The target is a carrier domain from a protein of the Myxococcota, and the binder is a nanobody. The site spanned several short helical stretches and the loops between them, a surface of mixed nonpolar, polar and acidic residues.

Target sequence: MSTETQSSIRDELLTYIKTELASPNSGDLEADTNLSGVVDSTAVMEVVVWIEGKYGFDVEIDDITPDNFGSVNTLVAYIEKHRKK

Starting nanobody: QVQLVESGGGLVQAGDSLTLSCAASGRTDSILAMGWFRQHPGKEREFVASIYILSGKTYYADSVKGRFTISRDDVKNMVYLQMNSLKPEDTAVYYCAAITVELGGGGAGSSYYWGQGTQVTVSS

The two are predicted to dock like this:
């Protein structure tokens, strides 16, 4: 039943990015949207801090890569892999 | 697009203290973290200390914990490394680093910018 957990993380990330980090035009953000087109580098830095506080692990600098930080979907996978259970 | 200038190195005796400084200029609003690395003669560059800009969280290599302190001046884009109880094995070129978030191709990634290095020599 990990599908509900991943869906919860996805919804929390989408809500956080839409409400706290994005401009008024961010209403087009979907879980598969390429983040490089919708957030700036300051927003990505705030996402890192938010993930660390919310999910209880440190984001390694070398993990900040397009493969992990490409979209909300890839971030969910990254969080699931690293969060403490 | 980030330039880093270190200062404060020099020759000291074992047990002495030194403070290294690093000034960042250019596009500093994308800096995630700043830190210090060092390179011993004939060795690869190794991590010493870092500080995350937004959270203020600090990290240290085990070899310097309790002796070195990293800090930041919020106003001046300056990072400091206070080095206490220096040992001959601390002799190295110390490099300031800035780690930035860069956007491109498939999302976000990190990039490193480096200063020119400052020599610290600790004699016995």
């Amino acid at each position: 039943m990990s599908t509900e957990t991943q869906s919860s993380i996805r919804d929390e990330l989408l809500t956080y990015i839409k409400t706290e980090l994005a401009s008024p035009n961010s209403g087009d953000l979907e879980a598969d949207t390429n983040l490089s087109g919708v957030v700036d580098s300051t927003a990505v830095m705030e996402v890192v801090v938010w993930i660390e506080g919310k999910y209880g692990f440190d984001v390694e600098i070398d993990d900040i890569t397009p493969d992990n930080f490409g979209s909300v979907n890839t971030l969910v996978a990254y969080i699931e892999k690293h969060r403490k259970k | 697009q980030v330039q880093l200038v270190e200062s404060g190195g020099g020759l000291v005796q074992a047990g002495d203290s030194l403070t290294l400084s690093c000034a960042a200029s250019g596009r500093t609003d994308s800096i995630l973290a700043m830190g210090w690395f060092r390179q011993h003669p004939g060795k690869e560059r190794e991590f010493v200390a870092s500080i995350y800009i937004l959270s203020g969280k600090t990290y240290y290599a085990d070899s310097v914990k309790g002796r070195f302190t990293i800090s930041r001046d919020d106003v001046k884009n300056m990072v400091y490394l206070q080095m206490n109880s220096l040992k001959p094995e601390d002799t190295a070129v110390y490099y300031c680093a800035a780690i930035t978030v860069e956007l491109g191709g498939g999302g976000a990634g990190s990039s490193y910018y480096w200063g020119q290095g400052t020599q610290v020599t600790v004699s016995s």

Residues are numbered sequentially along each chain, not by an antibody scheme. All structures and changes in binding described here were computed, and none was observed experimentally.

The starting nanobody could not be placed on the target with confidence, so its CDR1 residue Ile31 had no assignable contacts when it underwent the mutation I31T. According to the structural model, this increased binding, and the variant became the running best. Thr31 only grazed the target's Met45, too little contact to explain the gain.

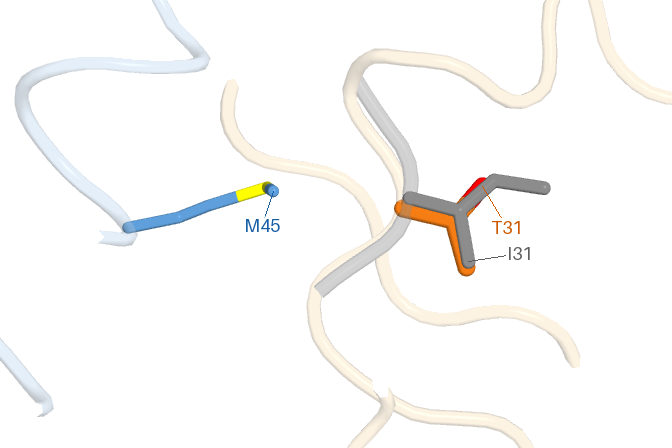
I31T beside the target's Met45, with the old side chain in gray, the new one in orange and target residues in blue. Throughout, dashed lines are the polar contacts of just the one model drawn; the description keeps to bonds found in a majority of the models.

V101I lengthened a CDR3 residue that lay against the target's Ser41, Val44 and Met45 and made a backbone hydrogen bond to Ser41. Binding probably improved, and the mutation was kept. Ile101 lacked that bond but retained all three packing partners and added Ile64, suggesting that its extra carbon filled nonpolar space.

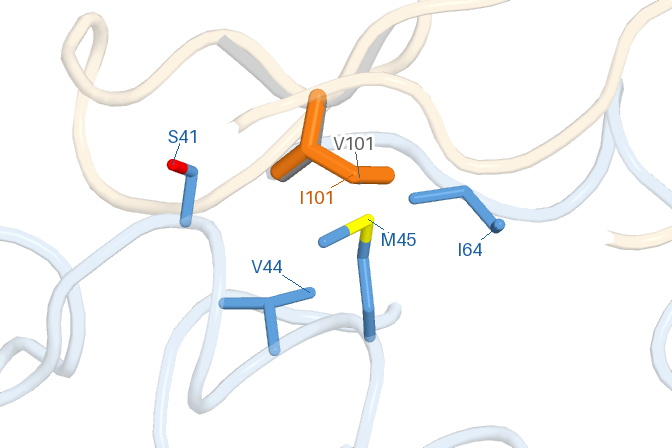
V101I with the target's Ser41, Val44, Met45 and Ile64.

G106Y placed an aromatic ring in CDR3, where glycine had skimmed the target's Asn34, Ser36, Pro66 and Gly70. Weaker binding was computed, and glycine stayed. Tyr106 brushed the same residues except Ser36, so it may have reduced the loop's freedom without earning any close packing.

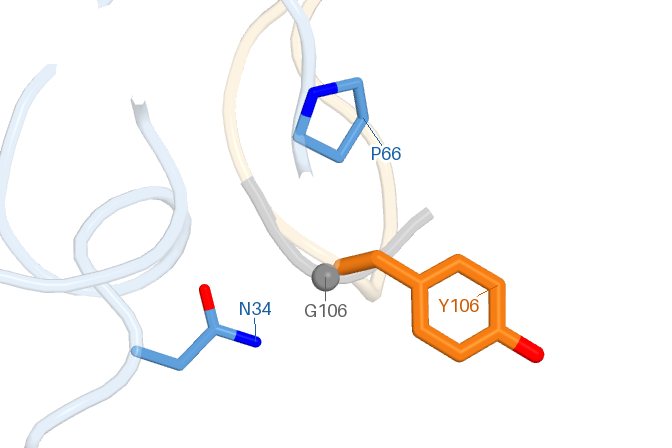
G106Y with the target's Asn34 and Pro66.

Nearby, G104I replaced a glycine in faint contact with the target's Ser36 and Pro66. The predicted interface was about as good as that of the running best, which stood. Ile104 did rest on Pro66, but this added contact apparently counted for little.

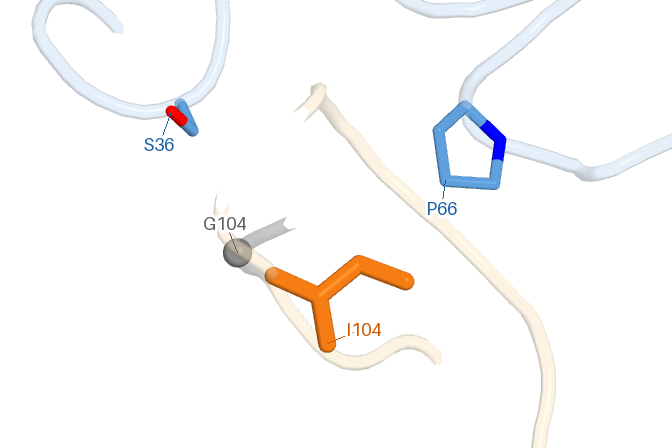
G104I with the target's Ser36 and Pro66.

Y112I altered a CDR3 tyrosine that leaned on the target's Ile61 and hydrogen-bonded to Asp62. Predicted binding was reduced, and the variant was set aside. Ile112 made no lasting contact, presumably because it had neither the ring's reach nor a hydroxyl to offer the carboxylate.

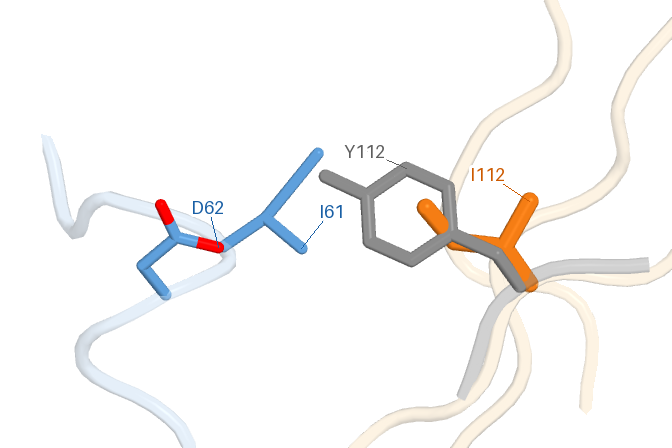
Y112I with the target's Ile61 and Asp62.

The next variant, L32S, concerned a CDR1 leucine lying against the target's Met45. Modelled binding was greatly diminished, and leucine was retained. With Ser32 the nanobody no longer had a dependable placement, implying that a large nonpolar side chain here helped to seat it.

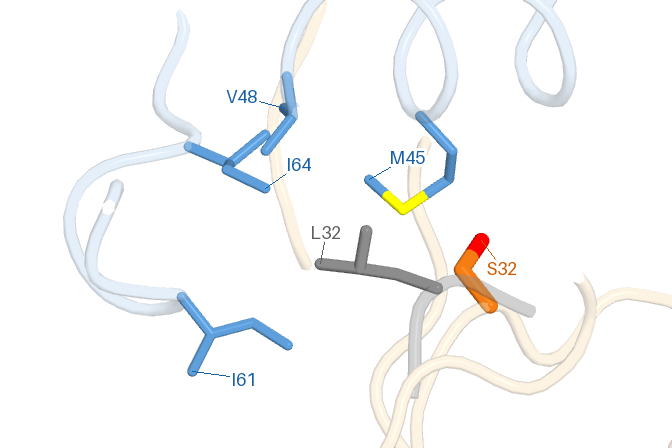
L32S with the target's Met45, Val48, Ile61 and Ile64.

G104E put a charge at the glycine that lightly touched the target's Ser36 and Pro66. According to the model, it left binding essentially unaffected, and it was not adopted. Glu104 hydrogen-bonded to Ser36 through its backbone, which requires no particular side chain. With isoleucine also neutral, the position seemed permissive.

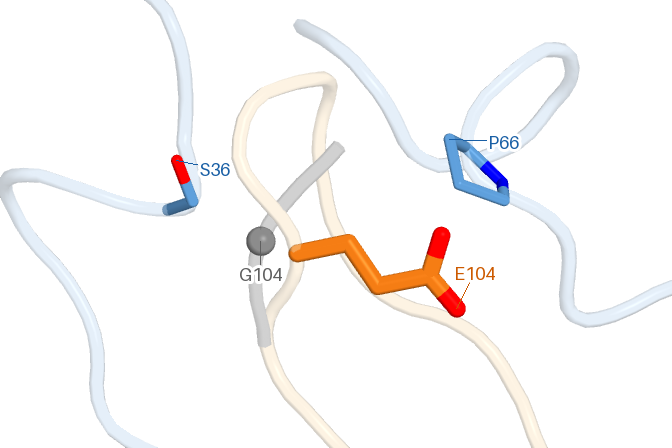
G104E with the target's Ser36 and Pro66.

In CDR2, Y52R exchanged a ring that had rested on the target's Ile61. Binding probably improved, making this variant the running best. Arg52 formed a salt bridge with the target's Glu52 and a hydrogen bond to the backbone of Val59, while the nanobody's Lys57 lost its own bridge to Glu52. Arginine likely suited this spot because one guanidinium group can serve both a carboxylate and a backbone carbonyl.

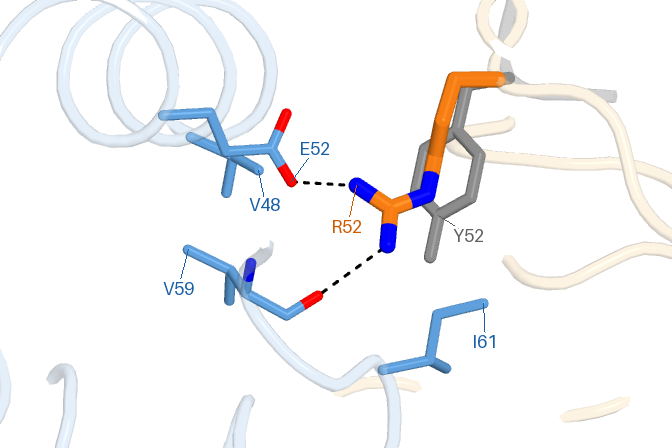
Y52R with the target's Val48, Glu52, Val59 and Ile61.

T31I restored the original residue where threonine had been grazing the target's Met45. Computed binding was about the same, so Thr31 remained. Isoleucine made equally little contact, and threonine's earlier advantage apparently did not extend to this background.

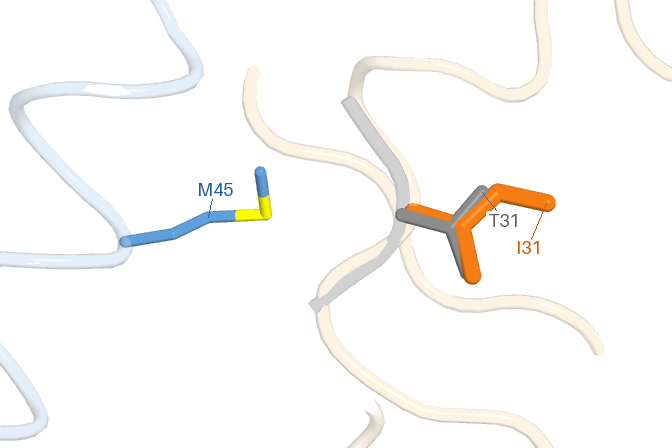
T31I with the target's Met45.

S110V removed a CDR3 hydroxyl. The serine had hydrogen-bonded to the backbone of the target's Ile61, packed against Ile64 and shared a main-chain hydrogen bond with it. The new interface was likely better than that of the running best, and the mutation was carried forward. Val110 nestled against both isoleucines, and the nanobody's Ala108 gained a main-chain bond with the target's Thr65. Nonpolar packing seems to have outweighed several losses, including the backbone bonds of Gly104 and Gly105 and the contact of Tyr112 with the target's Ile61.

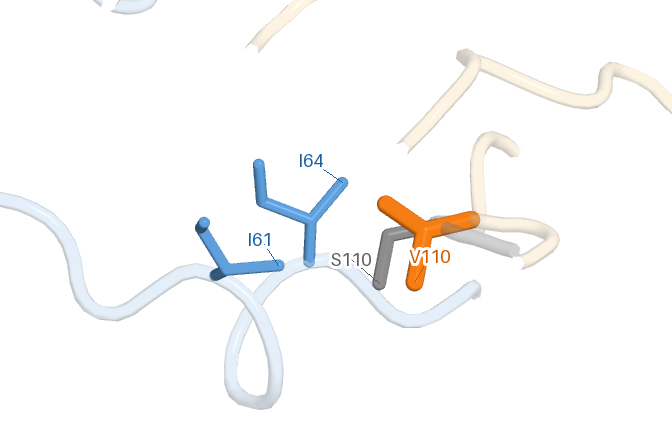
S110V with the target's Ile61 and Ile64.

L54Y enlarged a CDR2 residue seated on the target's Met45, Glu46 and Val49. Binding was tentatively predicted to fall, and Leu54 was kept. Tyr54 held Met45 and Val49 but lost Glu46, although the nanobody's Leu103 picked up the target's Ser41. The flat ring may have fitted this helical surface less well than branched leucine.

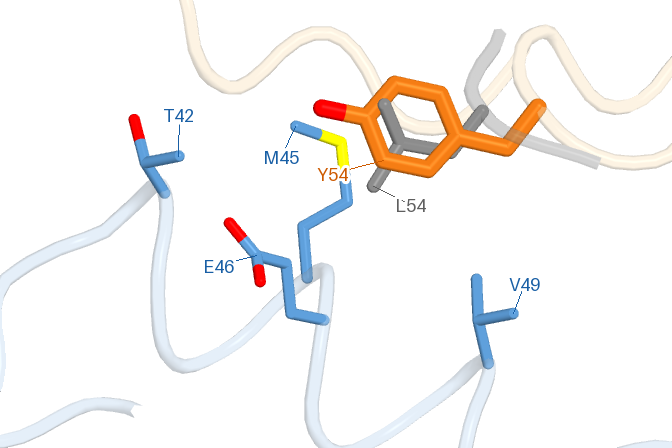
L54Y with the target's Thr42, Met45, Glu46 and Val49.

G106R+A108P+G109Y changed three CDR3 residues together. Gly106 had skimmed the target's Asn34, Ser36, Pro66 and Gly70, and Gly109 had brushed Ile64, Thr65 and Pro66. Ala108 had packed on Val44 and made main-chain bonds with Thr65 and Phe69. Modelled binding was enhanced, and all three mutations entered the running best. Arg106 and Tyr109 both lay against Pro66, while Pro108 gave up the main-chain bonds and packed on Val44 and Phe69. Elsewhere, the nanobody's Leu32 reached the target's Ile61, Gly104 and Gly105 regained their backbone bonds, and Leu103 left the target's Ser36. A stiffer, better-packed loop is a plausible cause, but no single mutation could be credited.

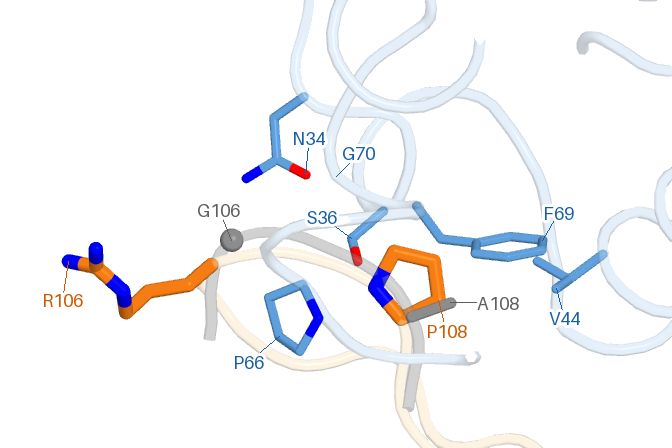
A108P and G106R with the target's Asn34, Ser36, Val44, Pro66, Phe69 and Gly70.

T31L tried leucine in place of the threonine at the fringe of the target's Met45. According to the model, binding was largely unaffected, and threonine stayed. Leu31 came no closer, consistent with a peripheral position. The nanobody gained a backbone bond from Ile101 to the target's Ser41 and lost one from Asp29 to Thr42.

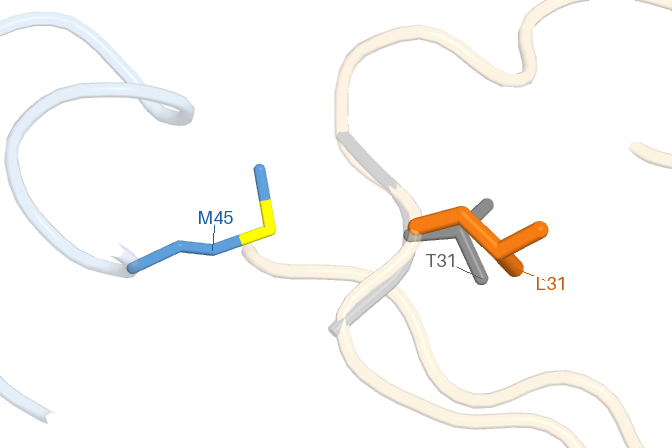
T31L with the target's Met45.

Y59K replaced a CDR2 tyrosine that both packed against and hydrogen-bonded to the target's Asp58. Binding probably persisted unchanged, and the running best stood. Lys59 instead formed a salt bridge with Glu60, and the nanobody's Ile101 gained its backbone bond to Ser41. One acidic partner seems to have been traded for another of similar worth.

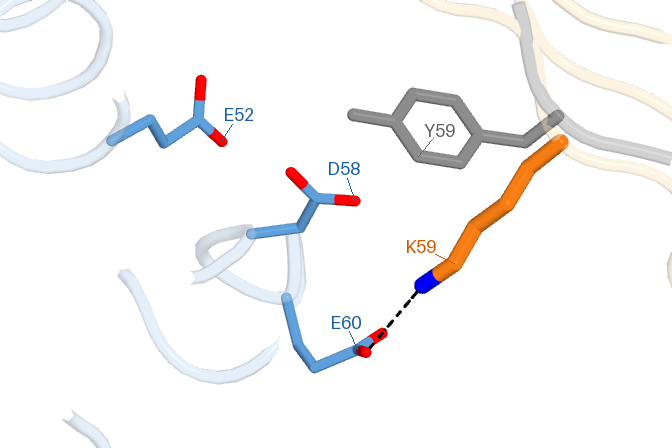
Y59K with the target's Glu52, Asp58 and Glu60.

S30I+R52P+Y109T involved all three CDRs. Ser30 had lightly touched the target's Ser41 and Met45, Arg52 had engaged Glu52 and the Val59 backbone, and Tyr109 had rested on Pro66. Much weaker binding was computed, and the set was discarded. Ile30 packed on Ser41 and Thr109 still met Pro66, but Pro52 had no stable partner. The nanobody's Asp29 lost its bond to Thr42, and Ile101 left Met45 while gaining the Ser41 bond. Removal of the arginine was a likely contributor, though this variant did not isolate it.

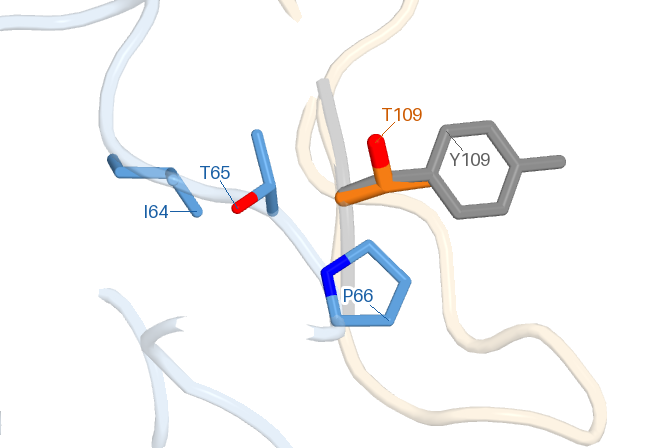
Y109T with the target's Ile64, Thr65 and Pro66.

V110P substituted the valine lying against the target's Ile61 and Ile64. The predicted interface was worse than that of the running best, so valine remained. Pro110 kept only Ile61. The nanobody's Pro108 took up Ile64, and Ile101 and Gly105 gained backbone bonds, but Ile101 lost Met45 and Tyr59 its hydrogen bond to Asp58. Proline's constrained backbone may have shifted the loop away from its best fit.

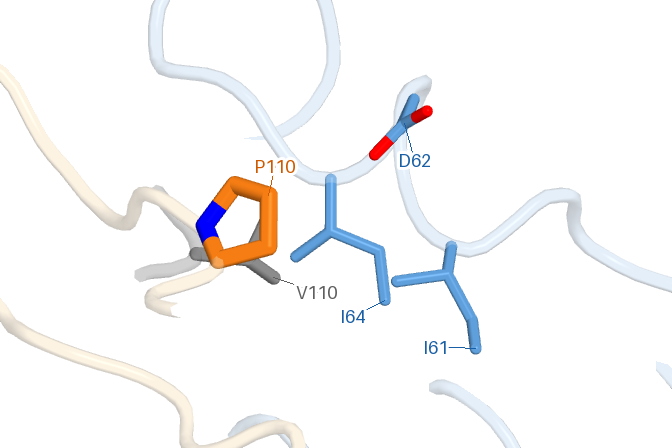
V110P with the target's Ile61, Asp62 and Ile64.

In D29S+L32F+R106G, the outgoing Asp29 had made a backbone bond to the target's Thr42, Leu32 had packed on Met45 and Ile61, and Arg106 on Pro66. Predicted binding was more or less unchanged, and none of the three was adopted. Phe32 spread across Met45, Val48, Ile61 and Ile64, whereas Ser29 and Gly106 made only glancing contacts. Gains and losses may have cancelled, or each may have been small.

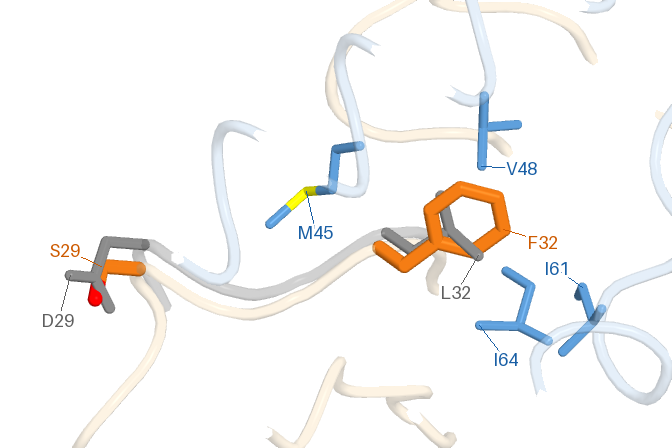
L32F and D29S with the target's Met45, Val48, Ile61 and Ile64.

I101Q introduced an amide where isoleucine lay among the target's Ser41, Val44, Met45 and Ile64. Modelled binding was sharply diminished, and Ile101 was retained. Gln101 held only Val44, and the nanobody also lost the contacts of Asp29 with Thr42 and Leu32 with Ile61, along with the hydrogen bond from Tyr59 to Asp58. A polar group in this nonpolar cluster probably unsettled the wider interface.

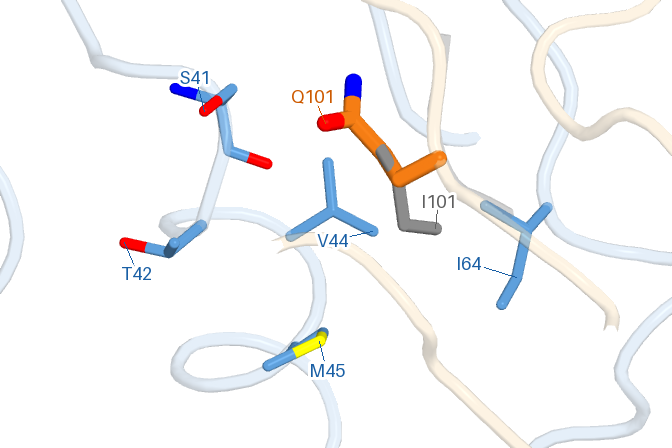
I101Q with the target's Ser41, Thr42, Val44, Met45 and Ile64.

The best design overall carried I31T+Y52R+V101I+G106R+A108P+G109Y+S110V. It had a confidently modelled interface and was predicted to bind far better than the starting nanobody.

Final sequence: QVQLVESGGGLVQAGDSLTLSCAASGRTDSTLAMGWFRQHPGKEREFVASIRILSGKTYYADSVKGRFTISRDDVKNMVYLQMNSLKPEDTAVYYCAAITIELGGRGPYVSYYWGQGTQVTVSS

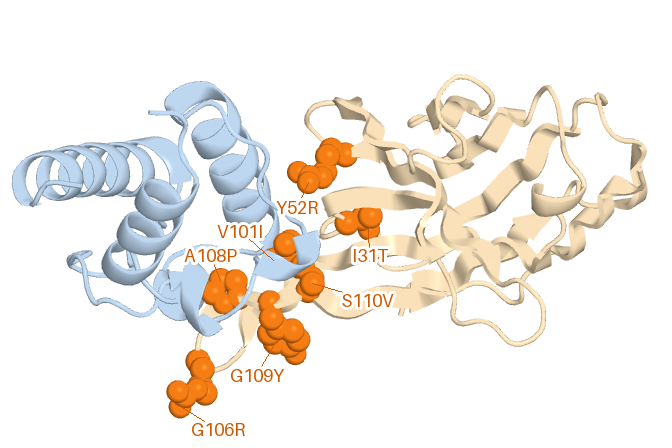
The final complex, with the target in pale blue, the nanobody in pale orange and side chains that differ from the start as orange spheres.

For this target, the predictions favored nonpolar coverage of Val44, Met45, Ile61 and Ile64. On the nanobody, that meant isoleucine at 101, valine at 110 and a large hydrophobic residue at 32, with Leu54 extending the packing to the target's Val49. Around this core, they favored Arg52 facing the target's Glu52 and Tyr112 reaching Asp62, while either tyrosine or lysine at 59 could meet the neighboring acids. Arg106, Pro108 and Tyr109, lying over the target's Pro66, Val44 and Phe69, were supported only as a group. Nanobody positions 31 and 104 tolerated the alternatives tried once a pose was established.

The predictions weighed most heavily against polar side chains at nanobody positions 32 and 101, and against the combination that put proline at 52. They also disfavored tyrosine at 54 or 106, proline at 110 and isoleucine at 112.